# Fitting a nanobody to an Rhs protein

A tryptophan on a β-strand of the target, touched by four nanobody side chains at once, was the landmark of this binding site. The target was the type IV secretion protein Rhs from Enterobacterales, possibly just one domain of it. Every structure here was computed, as was every verdict on whether binding rose, fell or held; nothing was measured.

Target sequence: MDGNKQSAPAIKEGSLRLITLGEIAMAKRVFGNSIAYNRVWIHCDSYLPFGMQNPDYAMTPNGELWFREKMYRPDFSSITVRTEMKWIFIHELGHVWQHQTGQWVRLRGTFSWAANYTYDLDKKIN

Starting nanobody: QVQLVESGGGLVQAGGSLRLSCVVSGSISSTYVMGWYRQAPGKQRELVAAIRSSGSTLYVDSVKGRFTISKDNAKKTVYLQMNSLKPEDTADYFCNLREYGYQYQEVWGQGTQVTVSS

Predicted starting complex, target first:
């Protein structure tokens, strides 16, 4: 069966939402209560003018997450969302944390590459 | 510089309605979010509703079904239609603008008081 047969509605760019309860639960395994989750906004759109945000990159420039339609998910905690996309979401929440707390330390496991973060997350959860 | 001017606050009985307006002076980027926040005495300012330049809207659960945010691009105005008002909606209501793109900017209005009597 085609993956499109799951009937998930396409999200038109221009949308705005708060972080979901499932996403908060997933994030708390890494960040605990260090993020004010009720202030986390998620955009499906380009942060850069004229749609210039690369579809393959997320951005979190002021503590708000920006995903292009290709990367955006209505709920990154869903079991239908691949682990690498969950990792990208957690990475972007690291920038939310940096913004909210003023910390300048780069997050380990998020900067050279996906496999290490996925491995670390699996160890923390299990 | 961009400025926000709120109006439409006042005293209303529970179950009543008010419409808040926020007029934007100056130029706004093509990508922005405007929103309404409220602050009751002794409490922190909290989001009520937001609207993106695209028209996409966001509401907090306590106001869903009662409040409607909308905009008029020609008038550079954002509205908050507040229906079925409750005493717990009593607060100062603030308009907020966040602009994105080349330069992030956040602007607050001076606020307008809403008082809901029982």
């Amino acid at each position: 069966m085609d993956g499109n047969k799951q009937s998930a509605p396409a999200i038109k760019e221009g949308s705005l939402r708060l972080i979901t309860l499932g996403e908060i639960a997933m994030a708390k395994r890494v960040f605990g209560n260090s993020i004010a989750y009720n202030r986390v906004w998620i955009h499906c759109d380009s942060y850069l003018p004229f749609g210039m945000q690369n579809p393959d990159y997320a951005m979190t420039p002021n503590g708000e997450l920006w995903f292009r339609e290709k990367m955006y998910r209505p709920d990154f905690s869903s079991i239908t969302v691949r682990t690498e996309m969950k990792w990208i979401f957690i990475h972007e929440l690291g920038h939310v944390w940096q913004h909210q707390t003023g910390q300048w330390v780069r997050l380990r496991g998020t900067f050279s590459w996906a496999a290490n973060y996925t491995y670390d997350l699996d160890k923390k959860i299990n | 510089q961009v400025q926000l001017v709120e109006s439409g606050g006042g005293l209303v009985q529970a179950g009543g309605s008010l419409r808040l307006s926020c007029v934007v002076s100056g130029s706004i980027s093509s990508t922005y979010v405007m929103g309404w926040y409220r602050q009751a005495p002794g409490k922190q300012r909290e989001l009520v509703a937001a609207i993106r330049s695209s028209g996409s809207t966001l509401y907090v659960d306590s106001v869903k079904g009662r409040f409607t945010i909308s905009k008029d691009n020609a008038k550079k105005t954002v509205y908050l239609q507040m229906n079925s008002l409750k005493p717990e909606d009593t607060a100062d209501y603030f308009c907020n603008l966040r602009e994105y793109g080349y330069q992030y900017q956040e602007v607050w209005g001076q606020g307008t008081q809403v008082t809901v009597s029982s």

Numbering runs sequentially along each chain and follows no antibody scheme. The tryptophan, target Trp41, met the binder's Val33 in CDR1, Leu47 in the framework, Ala50 in CDR2 and Arg98 in CDR3. CDR2 also lay against the target strand from Gly14 to Leu18, while target loops offered two acids, Asp45 and Glu64.

## 1. p.Tyr104Arg

The first candidate was p.Tyr104Arg, and predicted affinity worsened sharply. The binder's Tyr104 had rested against target Asn62, but with arginine there was no reliable model of the complex. A flexible, charged chain may have been a poor substitute for the flat ring.

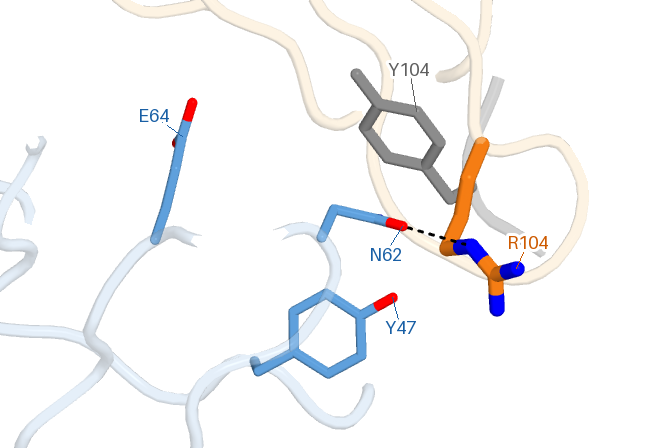
The p.Tyr104Arg site, with the old side chain gray, the new one orange, and target Tyr47, Asn62 and Glu64 blue. In every panel, a dashed line is a polar contact in that particular model; the text follows the consensus of the predictions, so the two can differ.

## 2. p.Ser54Thr

Here p.Ser54Thr kept predicted binding about steady. Like serine, threonine at this CDR2 position touched target Gly14 and hydrogen-bonded to its backbone. The binder's Arg52 lost hydrogen bonds to target Gly14 and His43, apparently at little net cost. The starting design was retained.

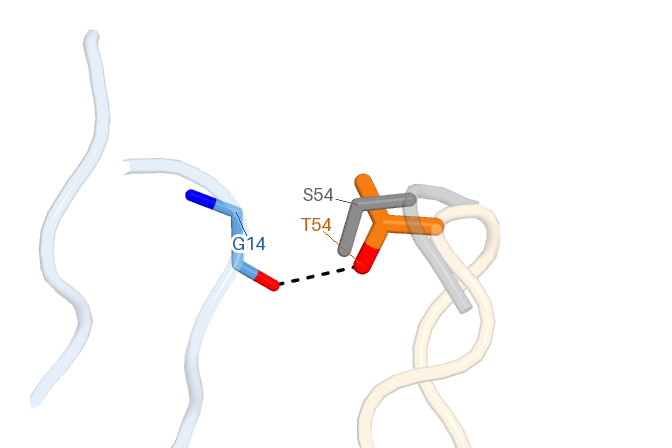
Close-up of p.Ser54Thr beside target Gly14.

## 3. p.Arg98Lys/p.Gln103Gly

Relative to the starting design, p.Arg98Lys/p.Gln103Gly made a better predicted binder, and both replacements were carried forward. Lysine preserved arginine's packing against target Trp41 and its salt bridge to Glu64. The binder's Gln103 had made no steady contact, and glycine only grazed target Tyr47. These similar contacts did not explain the gain.

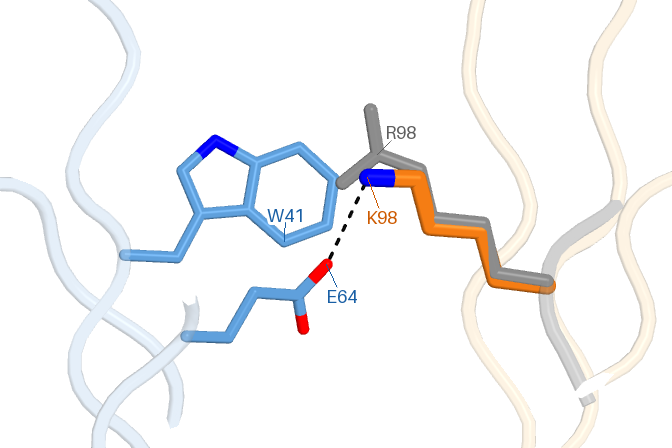
Close-up of p.Arg98Lys with target Trp41 and Glu64.

## 4. p.Thr31Asn/p.Ser56His

The p.Thr31Asn/p.Ser56His candidate was predicted to gain affinity and became the best design so far. In CDR1, Asn31 still touched target Trp66 and added a hydrogen bond to the Ser46 backbone. In CDR2, His56 kept serine's contact with target Ser15 and its bond to the Leu16 backbone, while adding packing against Leu16. Either addition could have outweighed the bond lost between binder Arg52 and target Gly14.

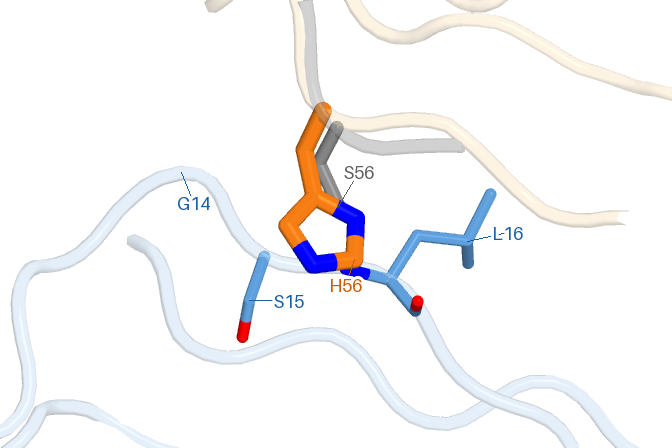
Close-up of p.Ser56His with target Gly14, Ser15 and Leu16.

## 5. p.Leu58Met/p.Tyr100Phe

The computed outcome for p.Leu58Met/p.Tyr100Phe, against the best design so far, was a large loss, with no dependable binding geometry. The binder's Leu58 had covered target Leu16, Arg17 and Leu18. Its Tyr100 had nestled among target His43, Tyr47, Glu64 and Trp66, hydrogen-bonding to Glu64. Phenylalanine lacks the hydroxyl for that bond, though the more flexible methionine may also have hurt.

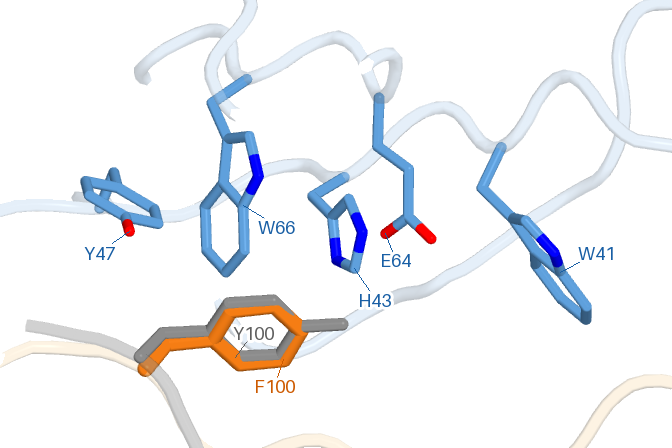
Close-up of p.Tyr100Phe among target Trp41, His43, Tyr47, Glu64 and Trp66.

## 6. p.Tyr100Ser

Next came p.Tyr100Ser, and predicted affinity fell steeply. The nanobody could no longer be placed with confidence. Serine has a hydroxyl but neither tyrosine's ring nor its reach, so it probably could not fill the target's aromatic pocket or bond to Glu64.

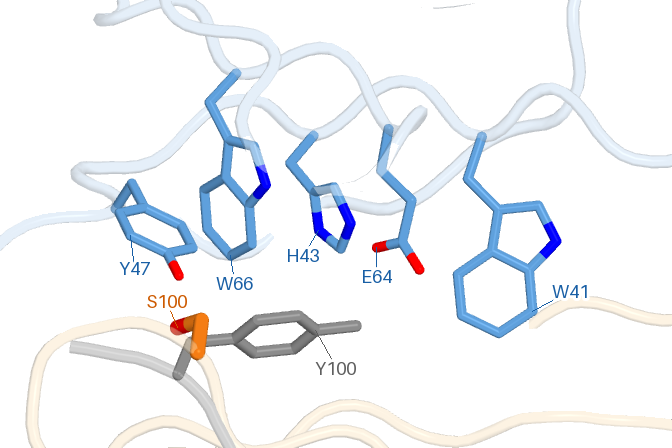
The p.Tyr100Ser variant laid onto the earlier pose, with target His43, Tyr47, Glu64 and Trp66.

## 7. p.Tyr102Pro

Here p.Tyr102Pro left modelled binding about level and was not adopted. Proline leaned on target Pro49 as tyrosine had, and the backbone of binder Gly101 gained a hydrogen bond to target Tyr47. This CDR3 position did not seem to need an aromatic ring.

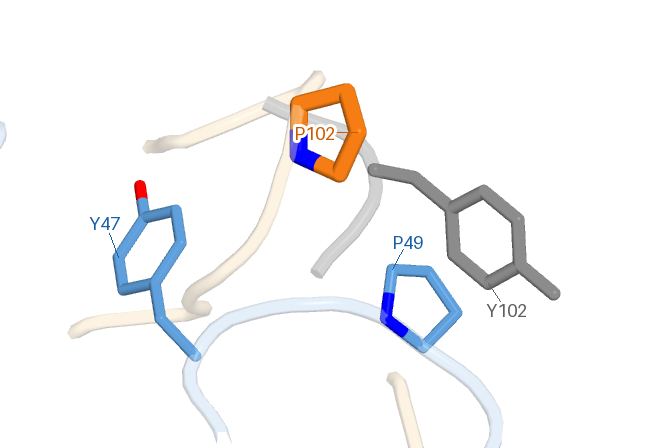
Close-up of p.Tyr102Pro with target Tyr47 and Pro49, the old binder laid onto the new pose.

## 8. p.Leu58Asn/p.Lys98Arg

Compared with the best design so far, p.Leu58Asn/p.Lys98Arg made a far poorer predicted binder. Asparagine traded leucine's packing along the target strand for a hydrogen bond to the Leu16 backbone. The nanobody shifted, losing contacts that included its Val33 against target Trp41 and its Asn31 bond to target Ser46. Arg98 kept lysine's contacts, making the lost hydrophobic packing the likelier cause.

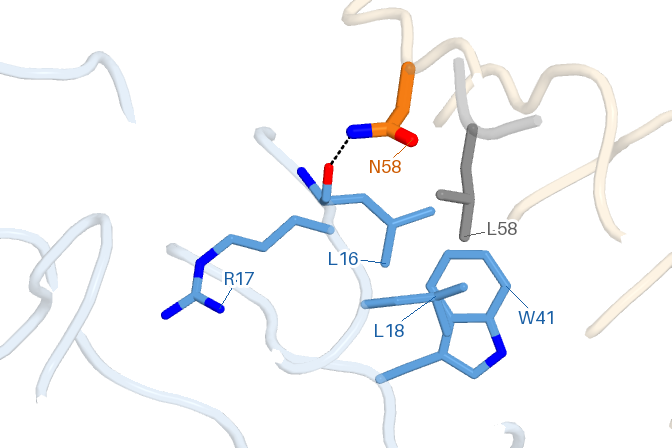
Close-up of p.Leu58Asn with target Leu16, Arg17, Leu18 and Trp41.

## 9. p.Val33Thr/p.Lys98Tyr

The p.Val33Thr/p.Lys98Tyr candidate was predicted to lose much of its affinity, and its placement was uncertain. Threonine put a hydroxyl where valine had met target Leu16 and Trp41, while tyrosine removed the charge paired with target Glu64. Either could have been responsible.

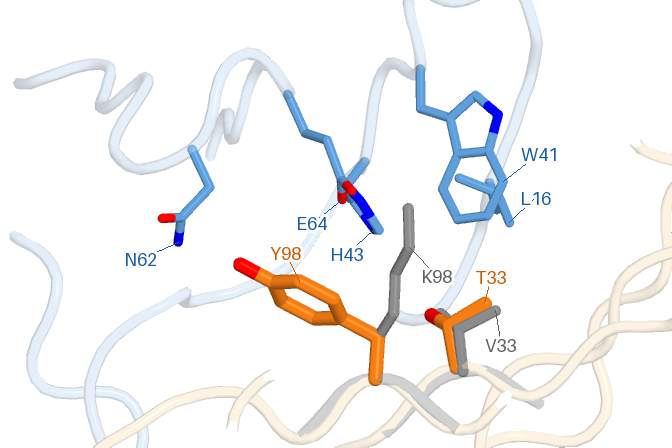
The p.Val33Thr/p.Lys98Tyr variant laid onto the earlier pose, with target Leu16, Trp41 and Glu64.

## 10. p.Arg52Leu/p.Tyr102Phe

For p.Arg52Leu/p.Tyr102Phe, the computed result was a heavy loss, without a trustworthy complex. Leucine could not replace the salt bridge from binder Arg52 to target Asp45. Since binder position 102, against target Pro49, had tolerated proline, the missing charge was the stronger suspect.

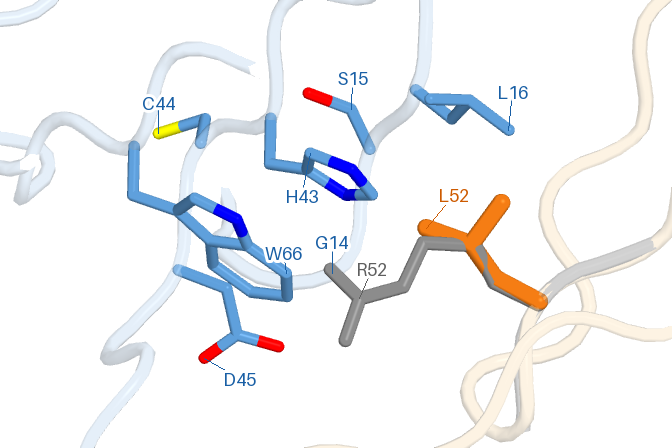
Close-up of p.Arg52Leu laid onto the earlier pose, with target Gly14, Leu16, Asp45 and Trp66.

## 11. p.Tyr100Phe/p.Gly101Arg

With p.Tyr100Phe/p.Gly101Arg, expected affinity dropped greatly, and no convincing arrangement emerged. The hydroxyl that bonded to target Glu64 was again absent. The binder's Gly101 had shared a backbone-to-backbone hydrogen bond with target Tyr47, a close approach that bulky arginine may have disturbed.

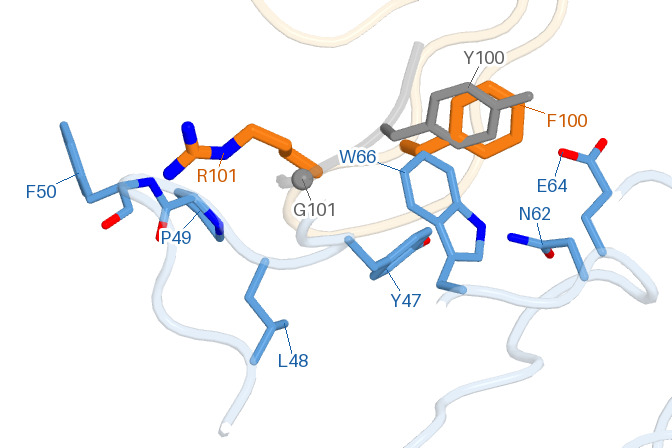
The p.Tyr100Phe/p.Gly101Arg variant laid onto the earlier pose, with target Tyr47, Pro49, Glu64 and Trp66.

## 12. p.Asn31Phe/p.Leu58Phe

Here p.Asn31Phe/p.Leu58Phe lowered predicted binding severely and left the pose unresolved. Phenylalanine could not reproduce asparagine's side-chain bond to target Ser46, and a ring may have fitted poorly where leucine had lain along target Leu16 to Leu18. The two effects could not be separated.

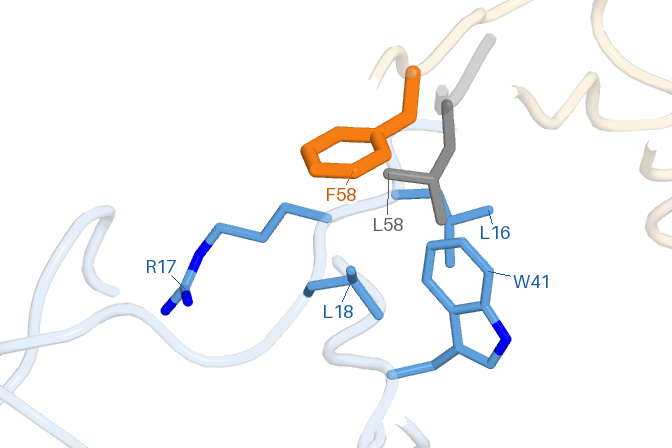
Close-up of p.Leu58Phe with target Leu16, Arg17, Leu18 and Trp41.

## 13. p.Asn31Gly/p.Tyr100Trp

Against the best design so far, p.Asn31Gly/p.Tyr100Trp gave a much weaker predicted binder that could not be reliably positioned. Glycine removed the side chain that had reached target Ser46 and Trp66. Tryptophan lacked the hydroxyl for target Glu64 and was perhaps too large for tyrosine's pocket.

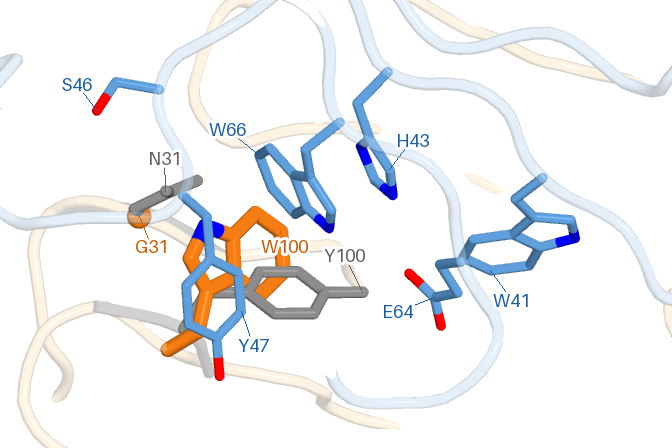
The p.Asn31Gly/p.Tyr100Trp variant laid onto the earlier pose, with target Ser46, Tyr47, Glu64 and Trp66.

## 14. p.Arg52Lys

The p.Arg52Lys candidate gained predicted affinity and became the best design so far. Lysine kept the salt bridge to target Asp45 and the contact with Gly14, gave up packing against Leu16 and Trp66, and added a hydrogen bond to His43. Its compact charged tip may have suited this polar spot better than arginine's broad guanidinium group.

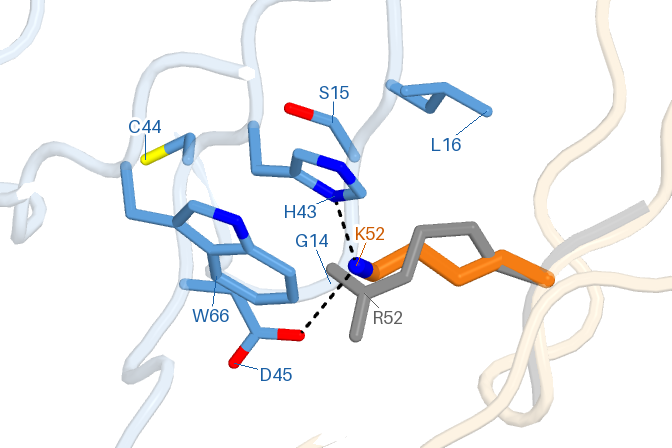
Close-up of p.Arg52Lys with target Gly14, Leu16, His43, Asp45 and Trp66.

## 15. p.Val33Leu/p.Tyr102Trp

The modelled outcome for p.Val33Leu/p.Tyr102Trp was a large loss. Leucine still touched target Leu16 and Trp41, and tryptophan reached target Phe50 as well as Pro49. However, the binder's Lys98 no longer lay against target Trp41. The longer leucine may have crowded that area, though the contacts hardly explained so large a drop.

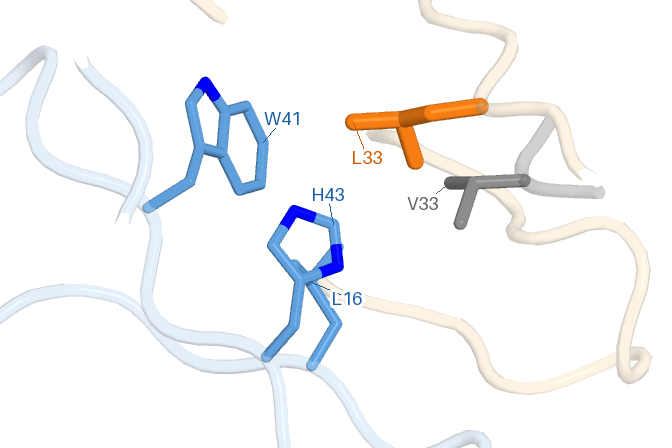
Close-up of p.Val33Leu with target Leu16, Trp41 and His43.

## 16. p.Ala50Leu/p.Tyr104Trp

Then came p.Ala50Leu/p.Tyr104Trp, and predicted affinity was far worse. The binder's Ala50 had only brushed target Leu16 and Trp41, whereas leucine pressed against Trp41. Tryptophan kept tyrosine's contact with target Asn62. The nanobody moved, and its Val33, Lys52 and Leu58 lost packing against target Trp41, Asp45 and Leu16, respectively. Extra bulk at either position may have displaced it.

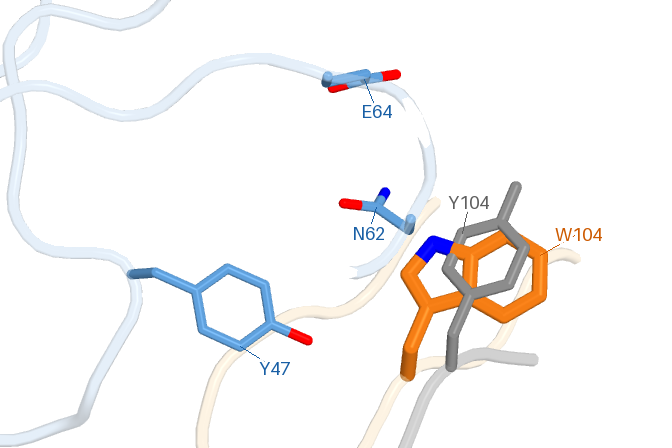
Close-up of p.Tyr104Trp with target Tyr47, Asn62 and Glu64.

## 17. p.Tyr104Gln

Here p.Tyr104Gln lowered computed binding. Glutamine stayed against target Asn62 and added hydrogen bonds to it and to Tyr47, while binder Asn31 lost its bond to target Ser46. Polar groups must shed water to pair up, so the new bonds may not have repaid the loss of the ring.

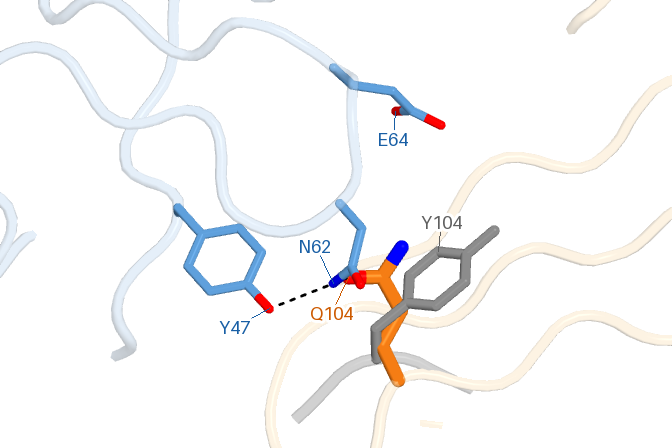
Close-up of p.Tyr104Gln with target Tyr47, Asn62 and Glu64.

## 18. p.Lys52Arg/p.His56Ser

Relative to the best design so far, p.Lys52Arg/p.His56Ser made a poorer predicted binder. Arginine kept the links to target His43 and Asp45 and regained contacts with Leu16, Trp66 and the Gly14 backbone. Serine lost histidine's packing against target Leu16. The result agreed with candidate 14's preference for lysine but did not isolate the histidine's contribution.

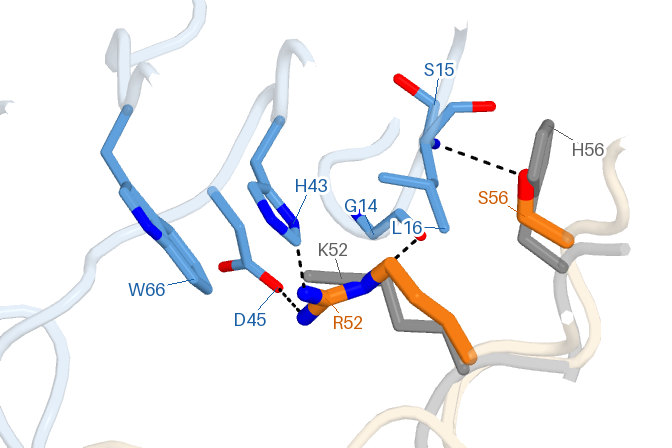
Close-up of p.Lys52Arg/p.His56Ser with target Gly14, Leu16, His43, Asp45 and Trp66.

## What this target wants from a binder

The best design overall was candidate 14, carrying p.Thr31Asn/p.Arg52Lys/p.Ser56His/p.Arg98Lys/p.Gln103Gly. It was predicted to bind far better than the start, with a confidently modelled interface.

Final sequence: QVQLVESGGGLVQAGGSLRLSCVVSGSISSNYVMGWYRQAPGKQRELVAAIKSSGHTLYVDSVKGRFTISKDNAKKTVYLQMNSLKPEDTADYFCNLKEYGYGYQEVWGQGTQVTVSS

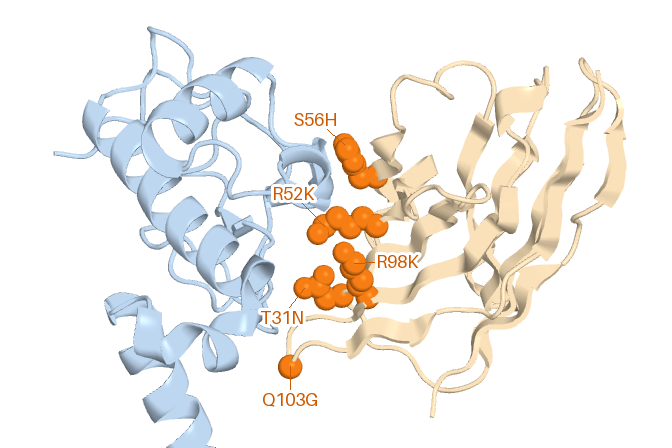
The whole final complex, with the target pale blue, the binder pale orange and side chains that differ from the start as orange spheres.

The predictions favored positive charges at binder positions 52 and 98, facing target Asp45 and Glu64. Lysine beat arginine on its own at 52, but at 98 it won only alongside Gly103. They also favored the binder's Tyr100, with its ring among the target's aromatics and its hydroxyl on Glu64. Every candidate that replaced it fared far worse, although only serine was tested alone.

Around target Trp41 and Leu16, the models preferred modest hydrophobic side chains: the binder's Val33, Ala50 and Leu58. Its Asn31 and His56, adopted together, bonded to the target backbone, as did Gly101. Tyrosine outperformed arginine and glutamine at binder position 104, while 54 tolerated threonine and 102 tolerated proline.

The predictions argued against removing either charge, adding bulk or polarity around target Trp41, and trading snug packing for extra hydrogen bonds, though much of that evidence came from paired replacements.